# Designing an antibody against beta-hydroxyacyl-ACP dehydratase

An aspartate sits in a short loop of beta-hydroxyacyl-ACP dehydratase from Spirochaetota, flanked by a lysine and an arginine. This charged loop and the neighbouring strands form the target site for an antibody Fv. All structures here, and all verdicts on whether a mutation helps, harms or makes no difference, come from computation rather than measurement.

Target: MSEAQNFRPVTSYIPHRAPMLLVDRIIEITREKITSELTIKEDNIFFDSGLLIEPGLIEHMAQTSALHAGYWYKDEDKDAPVGFIGLIRDLKIYALPAAGSVIFTRSELTQRVLNANLSCGKVFCKDRLLAQCEMRIFEIWERKT

Starting design: VH: QVQLQESGPGLVAPSQSLSITCTVSGFSLTSYGVNWVRQPPGKGLEWLGMIVPEDFTLYNSALKSRLSISKDNSKSQVFLKMNSLHTDDTARYYCARSNSNGMDYWGQGTTLTVSS VL: DIVLTQSPASLSASVGETVTITCRASGNIHNGLAWYQQKQGKSPQLLVYSASDLADGVPSRFSGSGSGTQYSLKINSLQPEDFGSYYCQHVHRYPYTFGGGTKLEIK

Co-folded model of the target and the binder:
């Protein structure tokens, strides 16, 4: 019953590009959740003093949520919107990942209202929880010119 | 004393489902993750997957479609379920406590034989 | 997926000798490597984590080393209780695979 999932490069699902691309690949996706992966590199724009700092973790979680939505827009043969963070709640950061670490992030969609996705994100390195929050990501469709 | 103990059915027919329980003591499933590892007779170790304290799961990619790992924190139990068994699934199955740097405590394992 | 290649697959040595087992990764695992010992009929036991750190209670004759894609386990002054199988495992990125194993036999 289960099928192997084949994923395109993440840039086919979201508009983010280097140096502001902070997600490497999809590990798992359903309608309700996504798991993404990122290798922490020293040349990351949010890398400071040996670590990916708090804004980098926040952006990574947001891009994971955007990737979740973008995948399904692409699967349904629809144009993807531009997304931005409108609200962050209950942010907890327990640790920051070092260079060479591989982190993975679960984002679970809890509500979808009009042009906004509300999701709960959790960031892991191996078996340790590093950060979590709730996010509301607003979606905006650009007009064709 | 950290201990893990696996219990399972021993013998199962092909195409049936496997359910193995890992009962832990000496630590909390809210503090440590648990891995599942199997070893076919005379062969090496194969990582099957893990569950972390926050119930996030990761699976061996080759087996992901057939595996499910869950837990009950209040009973100190972790469950491995595998569907659509083949004779190649015959192995000794271990659970092991996850420490971020490896698997520091292992159960004694339980043998599953898949045979008609 | 990262593949770990252990060598040799089997090894015979005498008590008192020094032996080295290698583990090569198909990609950089950033010292996220563990070594396990498995004696005949027993569960694996953690020997080394983070490539070079000894687990509690492991004799100092065991040592791990390496970086990047190349790692080693060294056993100085081999003892009779050291025979068995040895496995490396990476714990760097999903999935956390094992090497094929090395069987160490005492002459």
């Amino acid at each position: 019953m289960s099928e192997a999932q084949n994923f395109r490069p993440v840039t086919s699902y979201i508009p983010h590009r280097a140096p502001m691309l902070l997600v490497d690949r999809i590990i798992e996706i359903t309608r309700e959740k996504i798991t993404s992966e990122l290798t922490i590199k020293e040349d990351n724009i949010f890398f400071d003093s040996g670590l990916l700092i708090e804004p980098g973790l926040i952006e990574h979680m947001a891009q994971t949520s955007a990737l979740h939505a973008g995948y399904w827009y692409k699967d349904e043969d629809k144009d993807a919107p531009v997304g931005f963070i409108g609200l962050i709640r209950d942010l907890k950061i327990y640790a920051l990942p070092a260079a060479g670490s591989v982190i993975f992030t679960r984002s679970e969609l809890t509500q979808r209202v009009l042009n906004a996705n509300l999701s709960c994100g959790k960031v892991f390195c191996k078996d340790r929880l590093l950060a979590q929050c709730e996010m509301r990501i607003f979606e905006i469709w650009e007009r064709k010119t | 004393q950290v201990q893990l103990q696996e219990s399972g059915p021993g013998l199962v027919a092909p195409s049936q489902s496997l359910s193995i329980t890992c009962t832990v003591s000496g630590f909390s499933l809210t503090s440590y993750g648990v891995n599942w590892v199997r070893q076919p007779p005379g062969k090496g170790l194969e990582w099957l997957g893990m569950i972390v304290p926050e119930d996030f799961t990761l699976y061996n990619s080759a087996l992901k479609s057939r595996l499910s790992i869950s837990k009950d924190n209040s009973k100190s139990q972790v469950f491995l379920k595998m569907n659509s068994l083949h004779t190649d699934d015959t192995a000794r199955y271990y659970c092991a406590r996850s420490n971020s740097n490896g698997m520091d405590y292992w159960g004694q394992g339980t043998t599953l034989t898949v045979s008609s | 997926d990262i593949v770990l290649t252990q060598s040799p697959a089997s090894l015979s040595a005498s008590v008192g000798e020094t032996v080295t087992i290698t583990c090569r990764a198909s990609g950089n695992i950033h010292n996220g490597l563990a070594w396990y010992q498995q004696k005949q009929g027993k569960s694996p036991q953690l020997l080394v984590y983070s490539a070079s750190d000894l687990a509690d209670g492991v004799p100092s004759r065991f040592s791990g080393s390496g970086s990047g894609t190349q790692y080693s386990l060294k056993i100085n002054s081999l003892q009779p209780e050291d025979f068995g199988s040895y496995y490396c495992q990476h714990v760097h990125r999903y999935p956390y695979t094992f090497g094929g194993g090395t069987k160490l036999e005492i002459k």

Numbering is sequential along each chain, and antibody residues are marked heavy or light. Initially, heavy Ser98 and Ser100 hydrogen-bond to that aspartate, target Asp127, while heavy CDR-H2 and light CDR-L3 cover the strands.

## Step 1: tryptophan in place of heavy Phe56

Predicted binding is reduced. The CDR-H2 phenylalanine rests against target Thr35, Phe104, Arg106 and Phe124. With tryptophan, the antibody cannot be placed reliably, perhaps because the larger ring does not fit. Phenylalanine stays.

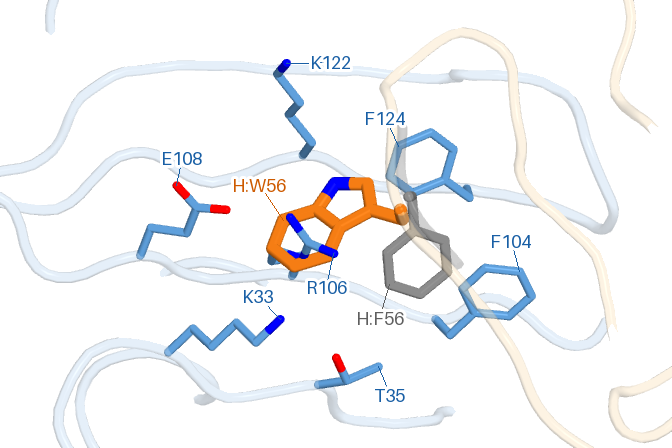
Tryptophan (orange) in place of heavy Phe56 (gray), with target residues including Phe104, Arg106 and Phe124 (blue). Here and below, any dashes link polar atoms that lie close in one sampled model; the text counts only contacts that most of the models share.

## Step 2: histidine in place of light Tyr94, arginine in place of light Tyr96

Predicted binding improves, and this CDR-L3 variant becomes the working design. Histidine keeps the tyrosine's contact with target Ile27 and adds Phe104. Light Tyr96 only grazes target Phe104 and Lys126, whereas arginine forms a salt bridge with Asp127, although heavy Ser100 loses its hydrogen bond there. Charge pairing, added packing or both may explain the gain.

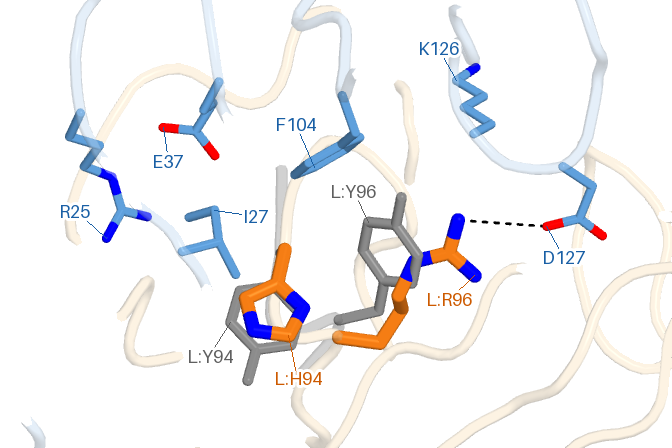
Histidine in place of light Tyr94 and arginine in place of light Tyr96, with target Ile27, Phe104 and Asp127.

## Step 3: alanine in place of heavy Thr57, aspartate in place of heavy Ser98

This pair greatly reduces predicted binding and is dropped. Heavy Thr57 only brushes target Glu28 and Arg106, but heavy Ser98, in CDR-H3, hydrogen-bonds to target Asp127. No dependable complex emerges; repulsion between the two aspartates is a plausible cause.

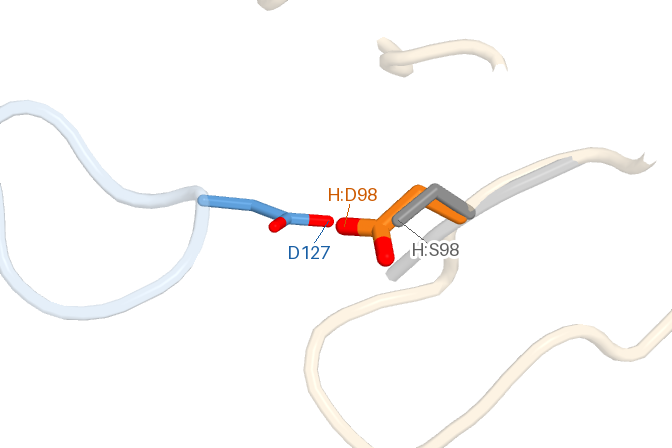
Aspartate in place of heavy Ser98, with target Asp127.

## Step 4: tyrosine in place of heavy Phe56, aspartate in place of heavy Ser98

Again predicted binding is greatly reduced, the placement is uncertain, and neither mutation is kept. Tyrosine adds a hydroxyl to a ring already packed against the strands. Suspicion falls on the recurring acid beside target Asp127, though it is not tested alone.

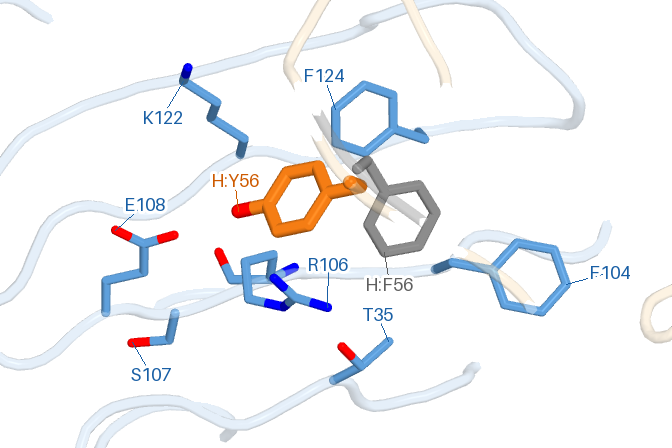
Tyrosine in place of heavy Phe56, with target Phe104, Arg106 and Phe124.

## Step 5: valine in place of heavy Phe56, aspartate in place of heavy Ser100

Predicted binding is greatly improved, and both mutations are carried forward. The smaller valine retains only target Arg106 and Phe124. Nearby, the backbone of heavy Thr57 gains a hydrogen bond to target Arg106, and heavy Glu54 reaches target Lys122.

In CDR-H3, aspartate keeps the serine's contact with target Lys126, adding a salt bridge to Arg128 and a hydrogen bond to the Asp127 backbone. These may outweigh the like charge of target Asp127, but the two mutations' contributions cannot be separated.

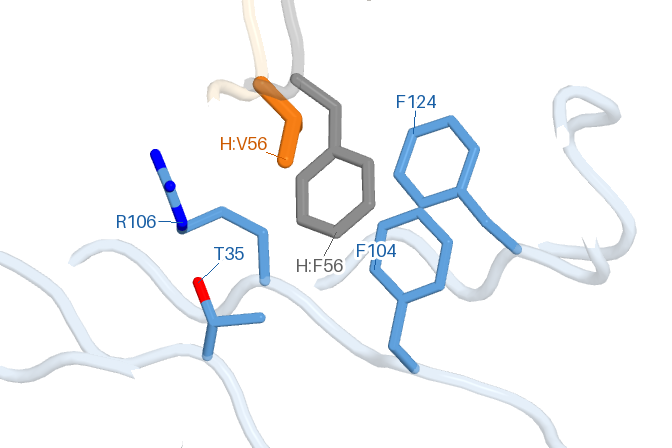
Valine in place of heavy Phe56, with target Thr35, Phe104, Arg106 and Phe124.

## Step 6: valine in place of heavy Leu58, phenylalanine in place of heavy Asp100

A large reduction in predicted binding rules out this pair. Phenylalanine cannot form the salt bridge to target Arg128, and valine may fall short of target Phe104, where the leucine packs. Without a trustworthy structure, both explanations remain inferences.

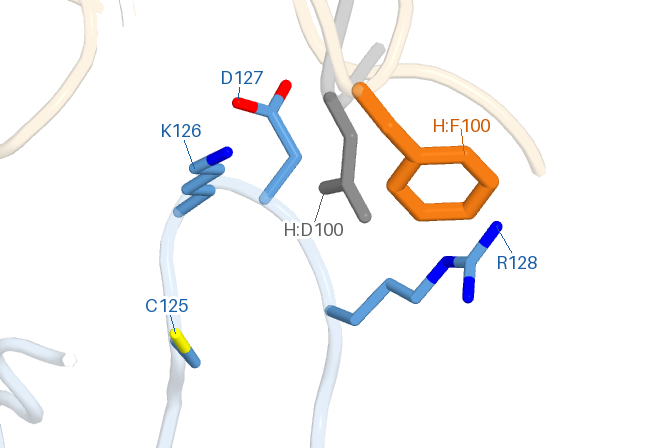
Phenylalanine in place of heavy Asp100, with target Lys126, Asp127 and Arg128.

## Step 7: aspartate in place of heavy Glu54

The mutation reduces predicted binding, so glutamate stays. This CDR-H2 residue lies against target Lys122, Phe124 and Leu129. Aspartate, equally charged but one methylene shorter, loses the leucine contact, suggesting that reach matters here.

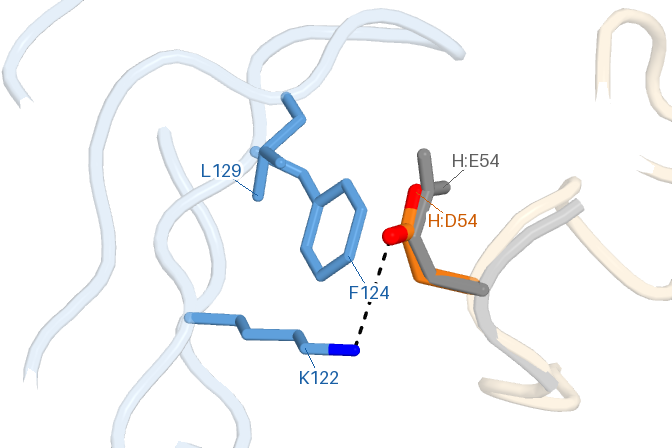
Aspartate in place of heavy Glu54, with target Lys122, Phe124 and Leu129.

## Step 8: serine in place of heavy Gly33

Predicted binding is improved, and serine joins the working design. The CDR-H1 glycine hardly meets target Asp127, whereas serine hydrogen-bonds to it. Light Val91 also gains contact with target Lys126. A small hydroxyl donor probably suits the carboxylate because it adds a bond with little bulk.

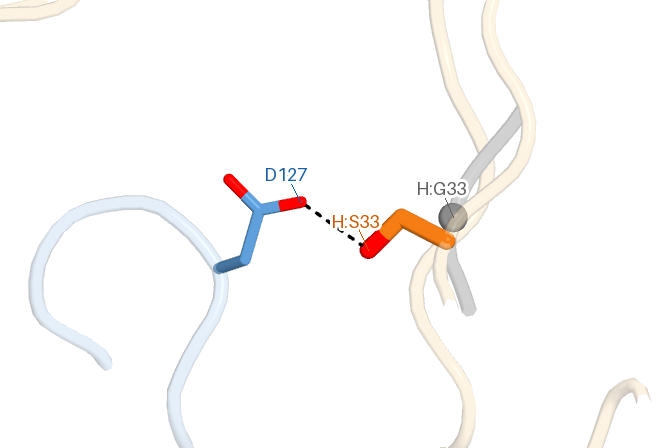
Serine in place of heavy Gly33, with target Asp127.

## Step 9: tyrosine in place of heavy Asp100, lysine in place of light Arg93

Together these sharply reduce predicted binding and are discarded. No convincing complex is found. Tyrosine removes the charge paired with target Arg128. Lysine stays positive, but may not reproduce the arginine's salt bridge to target Glu37 or its packing against Val102.

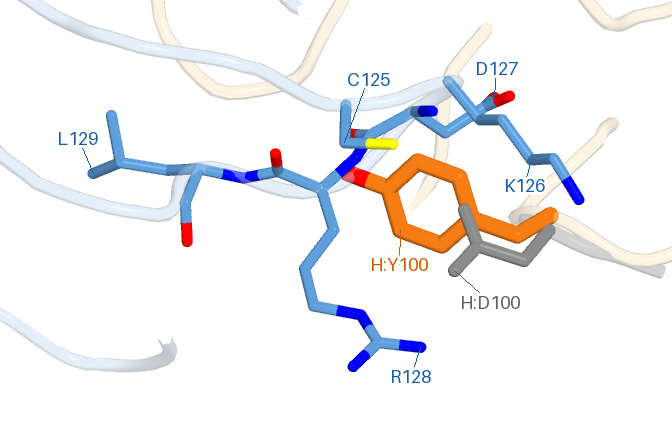
Tyrosine in place of heavy Asp100, with target Lys126, Asp127 and Arg128.

## Step 10: methionine in place of heavy Leu58, tyrosine in place of light His92

Predicted binding is essentially unchanged, and the working design stands. Methionine keeps target Phe104 and adds Thr35; tyrosine keeps target Val102 and hydrogen-bonds to the Gly100 backbone. Light Val91 loses contact with target Lys126, possibly offsetting these additions.

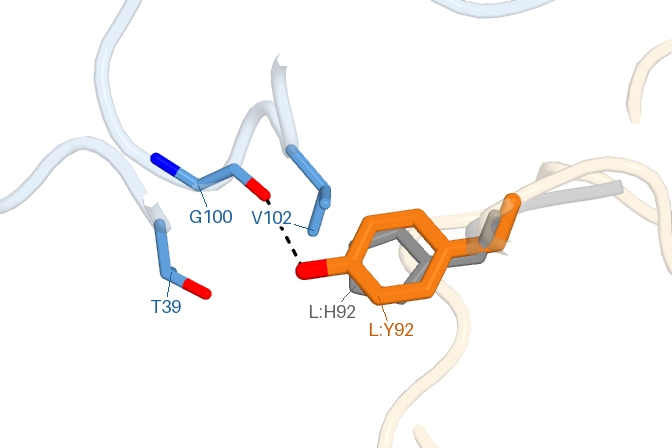
Tyrosine in place of light His92, with target Thr39, Gly100 and Val102.

## Step 11: arginine in place of heavy Ser33, tyrosine in place of light Arg93

Predicted binding is greatly reduced, and the pair is set aside with its geometry unresolved. Arginine could complement target Asp127 but may be too bulky for the serine's space. Tyrosine gives up the salt bridge to target Glu37. Either could be responsible.

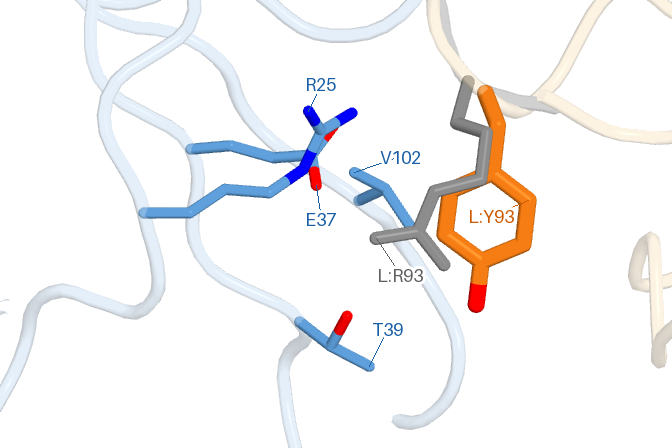
Tyrosine in place of light Arg93, with target Arg25, Glu37 and Val102.

## Step 12: arginine in place of heavy Ser98, aspartate in place of light His94

The result is a steep reduction in predicted binding, with no reliable model, and neither is retained. Arginine may crowd target Asp127, the serine's partner. Light His94 by now packs against target Phe104 and bonds through its backbone to target Arg25; a carboxylate probably suits that aromatic neighbour poorly.

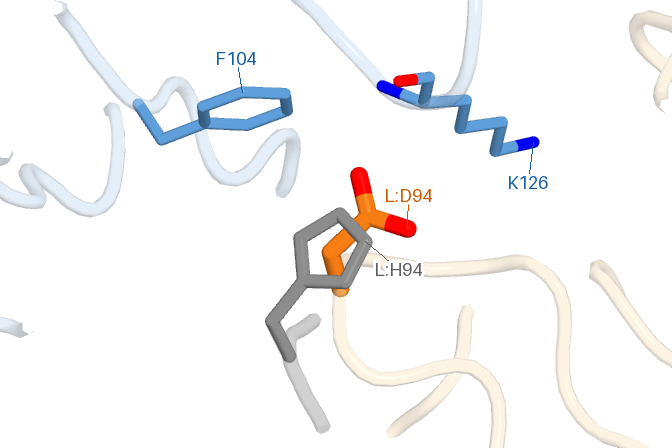
Aspartate in place of light His94, with target Phe104 and Lys126.

## Step 13: lysine in place of light His94

This mutation alone greatly reduces predicted binding, so histidine remains. The variant's contacts are uncertain. Since tyrosine and histidine are both accommodated, the surface around target Phe104 seems to prefer a ring to a charged chain.

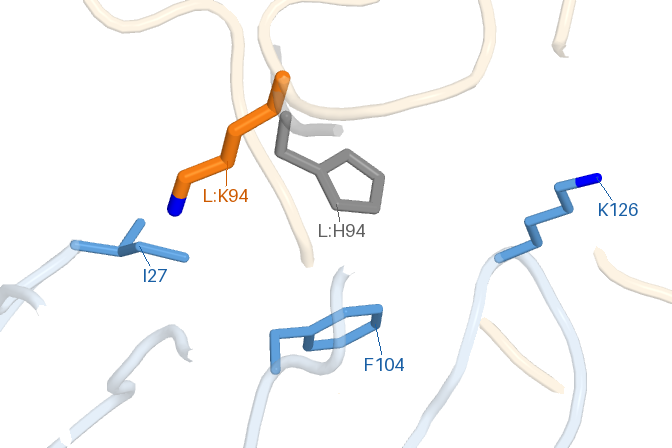
Lysine in place of light His94, with target Ile27, Phe104 and Lys126.

## Step 14: aspartate in place of light Gly32, tyrosine in place of light His92

Predicted binding stays about level, and neither is adopted. Where the CDR-L1 glycine has no lasting contact, aspartate forms a salt bridge with target Lys126. Tyrosine again bonds to the target Gly100 backbone, and light Arg93 gains a hydrogen bond to target Thr39, while light Val91 loses target Lys126. The cost of stripping water from polar groups may cancel the gains.

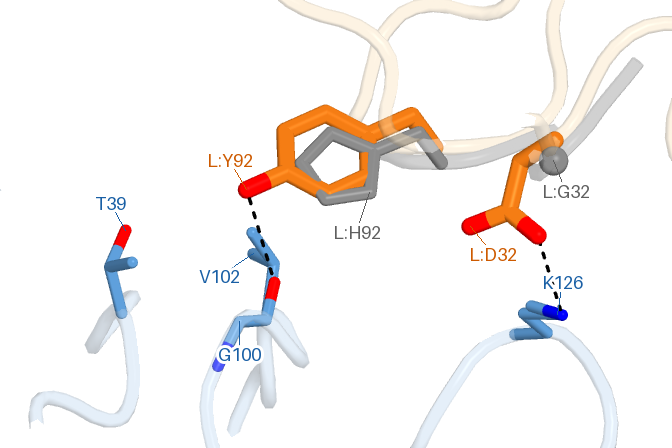
Aspartate in place of light Gly32 and tyrosine in place of light His92, with target Gly100, Val102 and Lys126.

## Step 15: asparagine in place of light His30, tyrosine in place of light His92

The pair leaves predicted binding roughly unchanged and is not kept. Asparagine trades packing against target Gly100 for a hydrogen bond to its backbone, which tyrosine also engages. Extra bonds here appear to offer little.

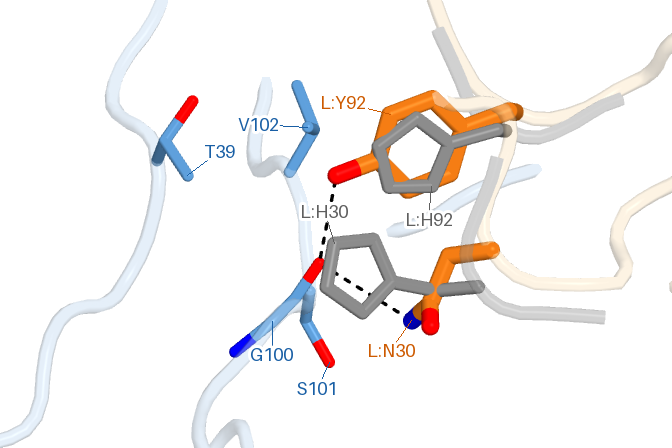
Asparagine in place of light His30 and tyrosine in place of light His92, with target Gly100 and Val102.

## Step 16: glycine in place of heavy Ser33, isoleucine in place of heavy Val56

Predicted binding is reduced, and the working design holds. Isoleucine touches the same residues as valine, but glycine forfeits the hydrogen bond to target Asp127, the likelier cause given step 8. Contacts elsewhere with target Lys122, Lys126 and Arg25 also lapse.

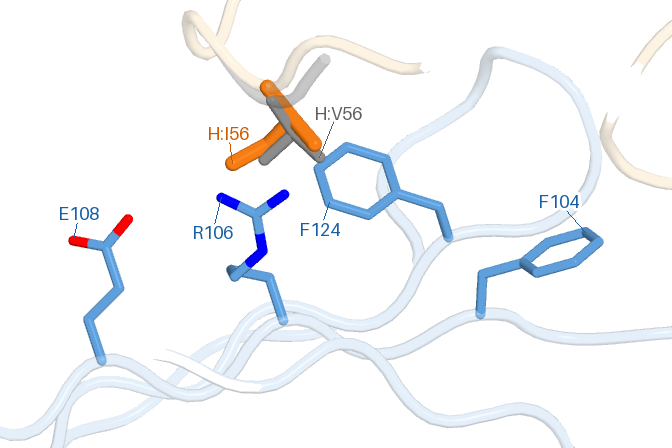
Isoleucine in place of heavy Val56, with target Arg106 and Phe124.

## Step 17: glycine in place of heavy Asp55, asparagine in place of light Asp53

Predicted binding is effectively unchanged, and both are left out. Neither position, in CDR-H2 and CDR-L2 respectively, steadily touches the target before or after. Heavy Lys64 gains contact with target Ala4, without evident benefit.

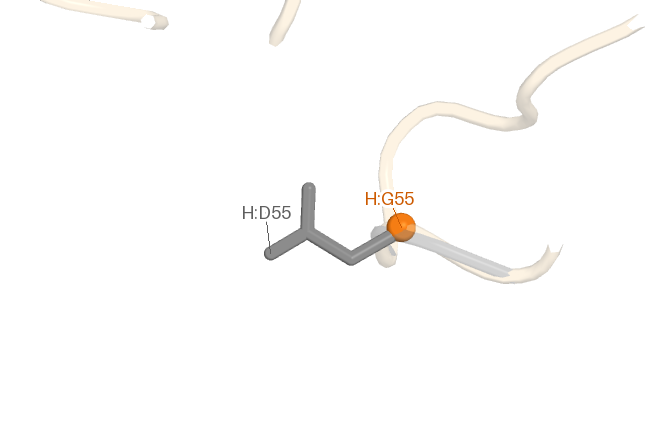
Glycine in place of heavy Asp55, with no target residue near enough to draw.

## The resulting design

The best design is the one reached in step 8, with a confidently modelled interface and predicted binding greatly improved over the start. It carries heavy Ser33, Val56 and Asp100, and light His94 and Arg96.

Final design: VH: QVQLQESGPGLVAPSQSLSITCTVSGFSLTSYSVNWVRQPPGKGLEWLGMIVPEDVTLYNSALKSRLSISKDNSKSQVFLKMNSLHTDDTARYYCARSNDNGMDYWGQGTTLTVSS VL: DIVLTQSPASLSASVGETVTITCRASGNIHNGLAWYQQKQGKSPQLLVYSASDLADGVPSRFSGSGSGTQYSLKINSLQPEDFGSYYCQHVHRHPRTFGGGTKLEIK

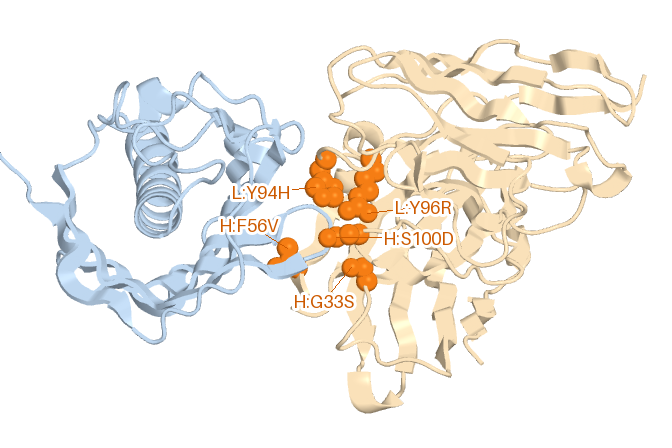
The final complex, with the target pale blue, the antibody pale orange and mutated side chains as orange spheres.

## What this target wants

The predictions favor surrounding target Asp127 with small hydrogen-bond donors, heavy Ser33 and Ser98, and a positive partner, light Arg96, while an acid at heavy 100 pairs with target Arg128.

Across the strands, they favor glutamate's reach at heavy 54, a compact hydrophobic residue at heavy 56, and leucine or methionine at heavy 58. They also favor histidine's ring at light 94, against target Phe104, and arginine at light 93, paired with target Glu37.

They argue against tryptophan at heavy 56, a shorter acid at heavy 54 and lysine at light 94. On evidence from paired mutations only, they also discourage charge at heavy 98, aromatics at heavy 100 and arginine at heavy 33. Extra hydrogen bonds to target Gly100 bring no clear predicted gain.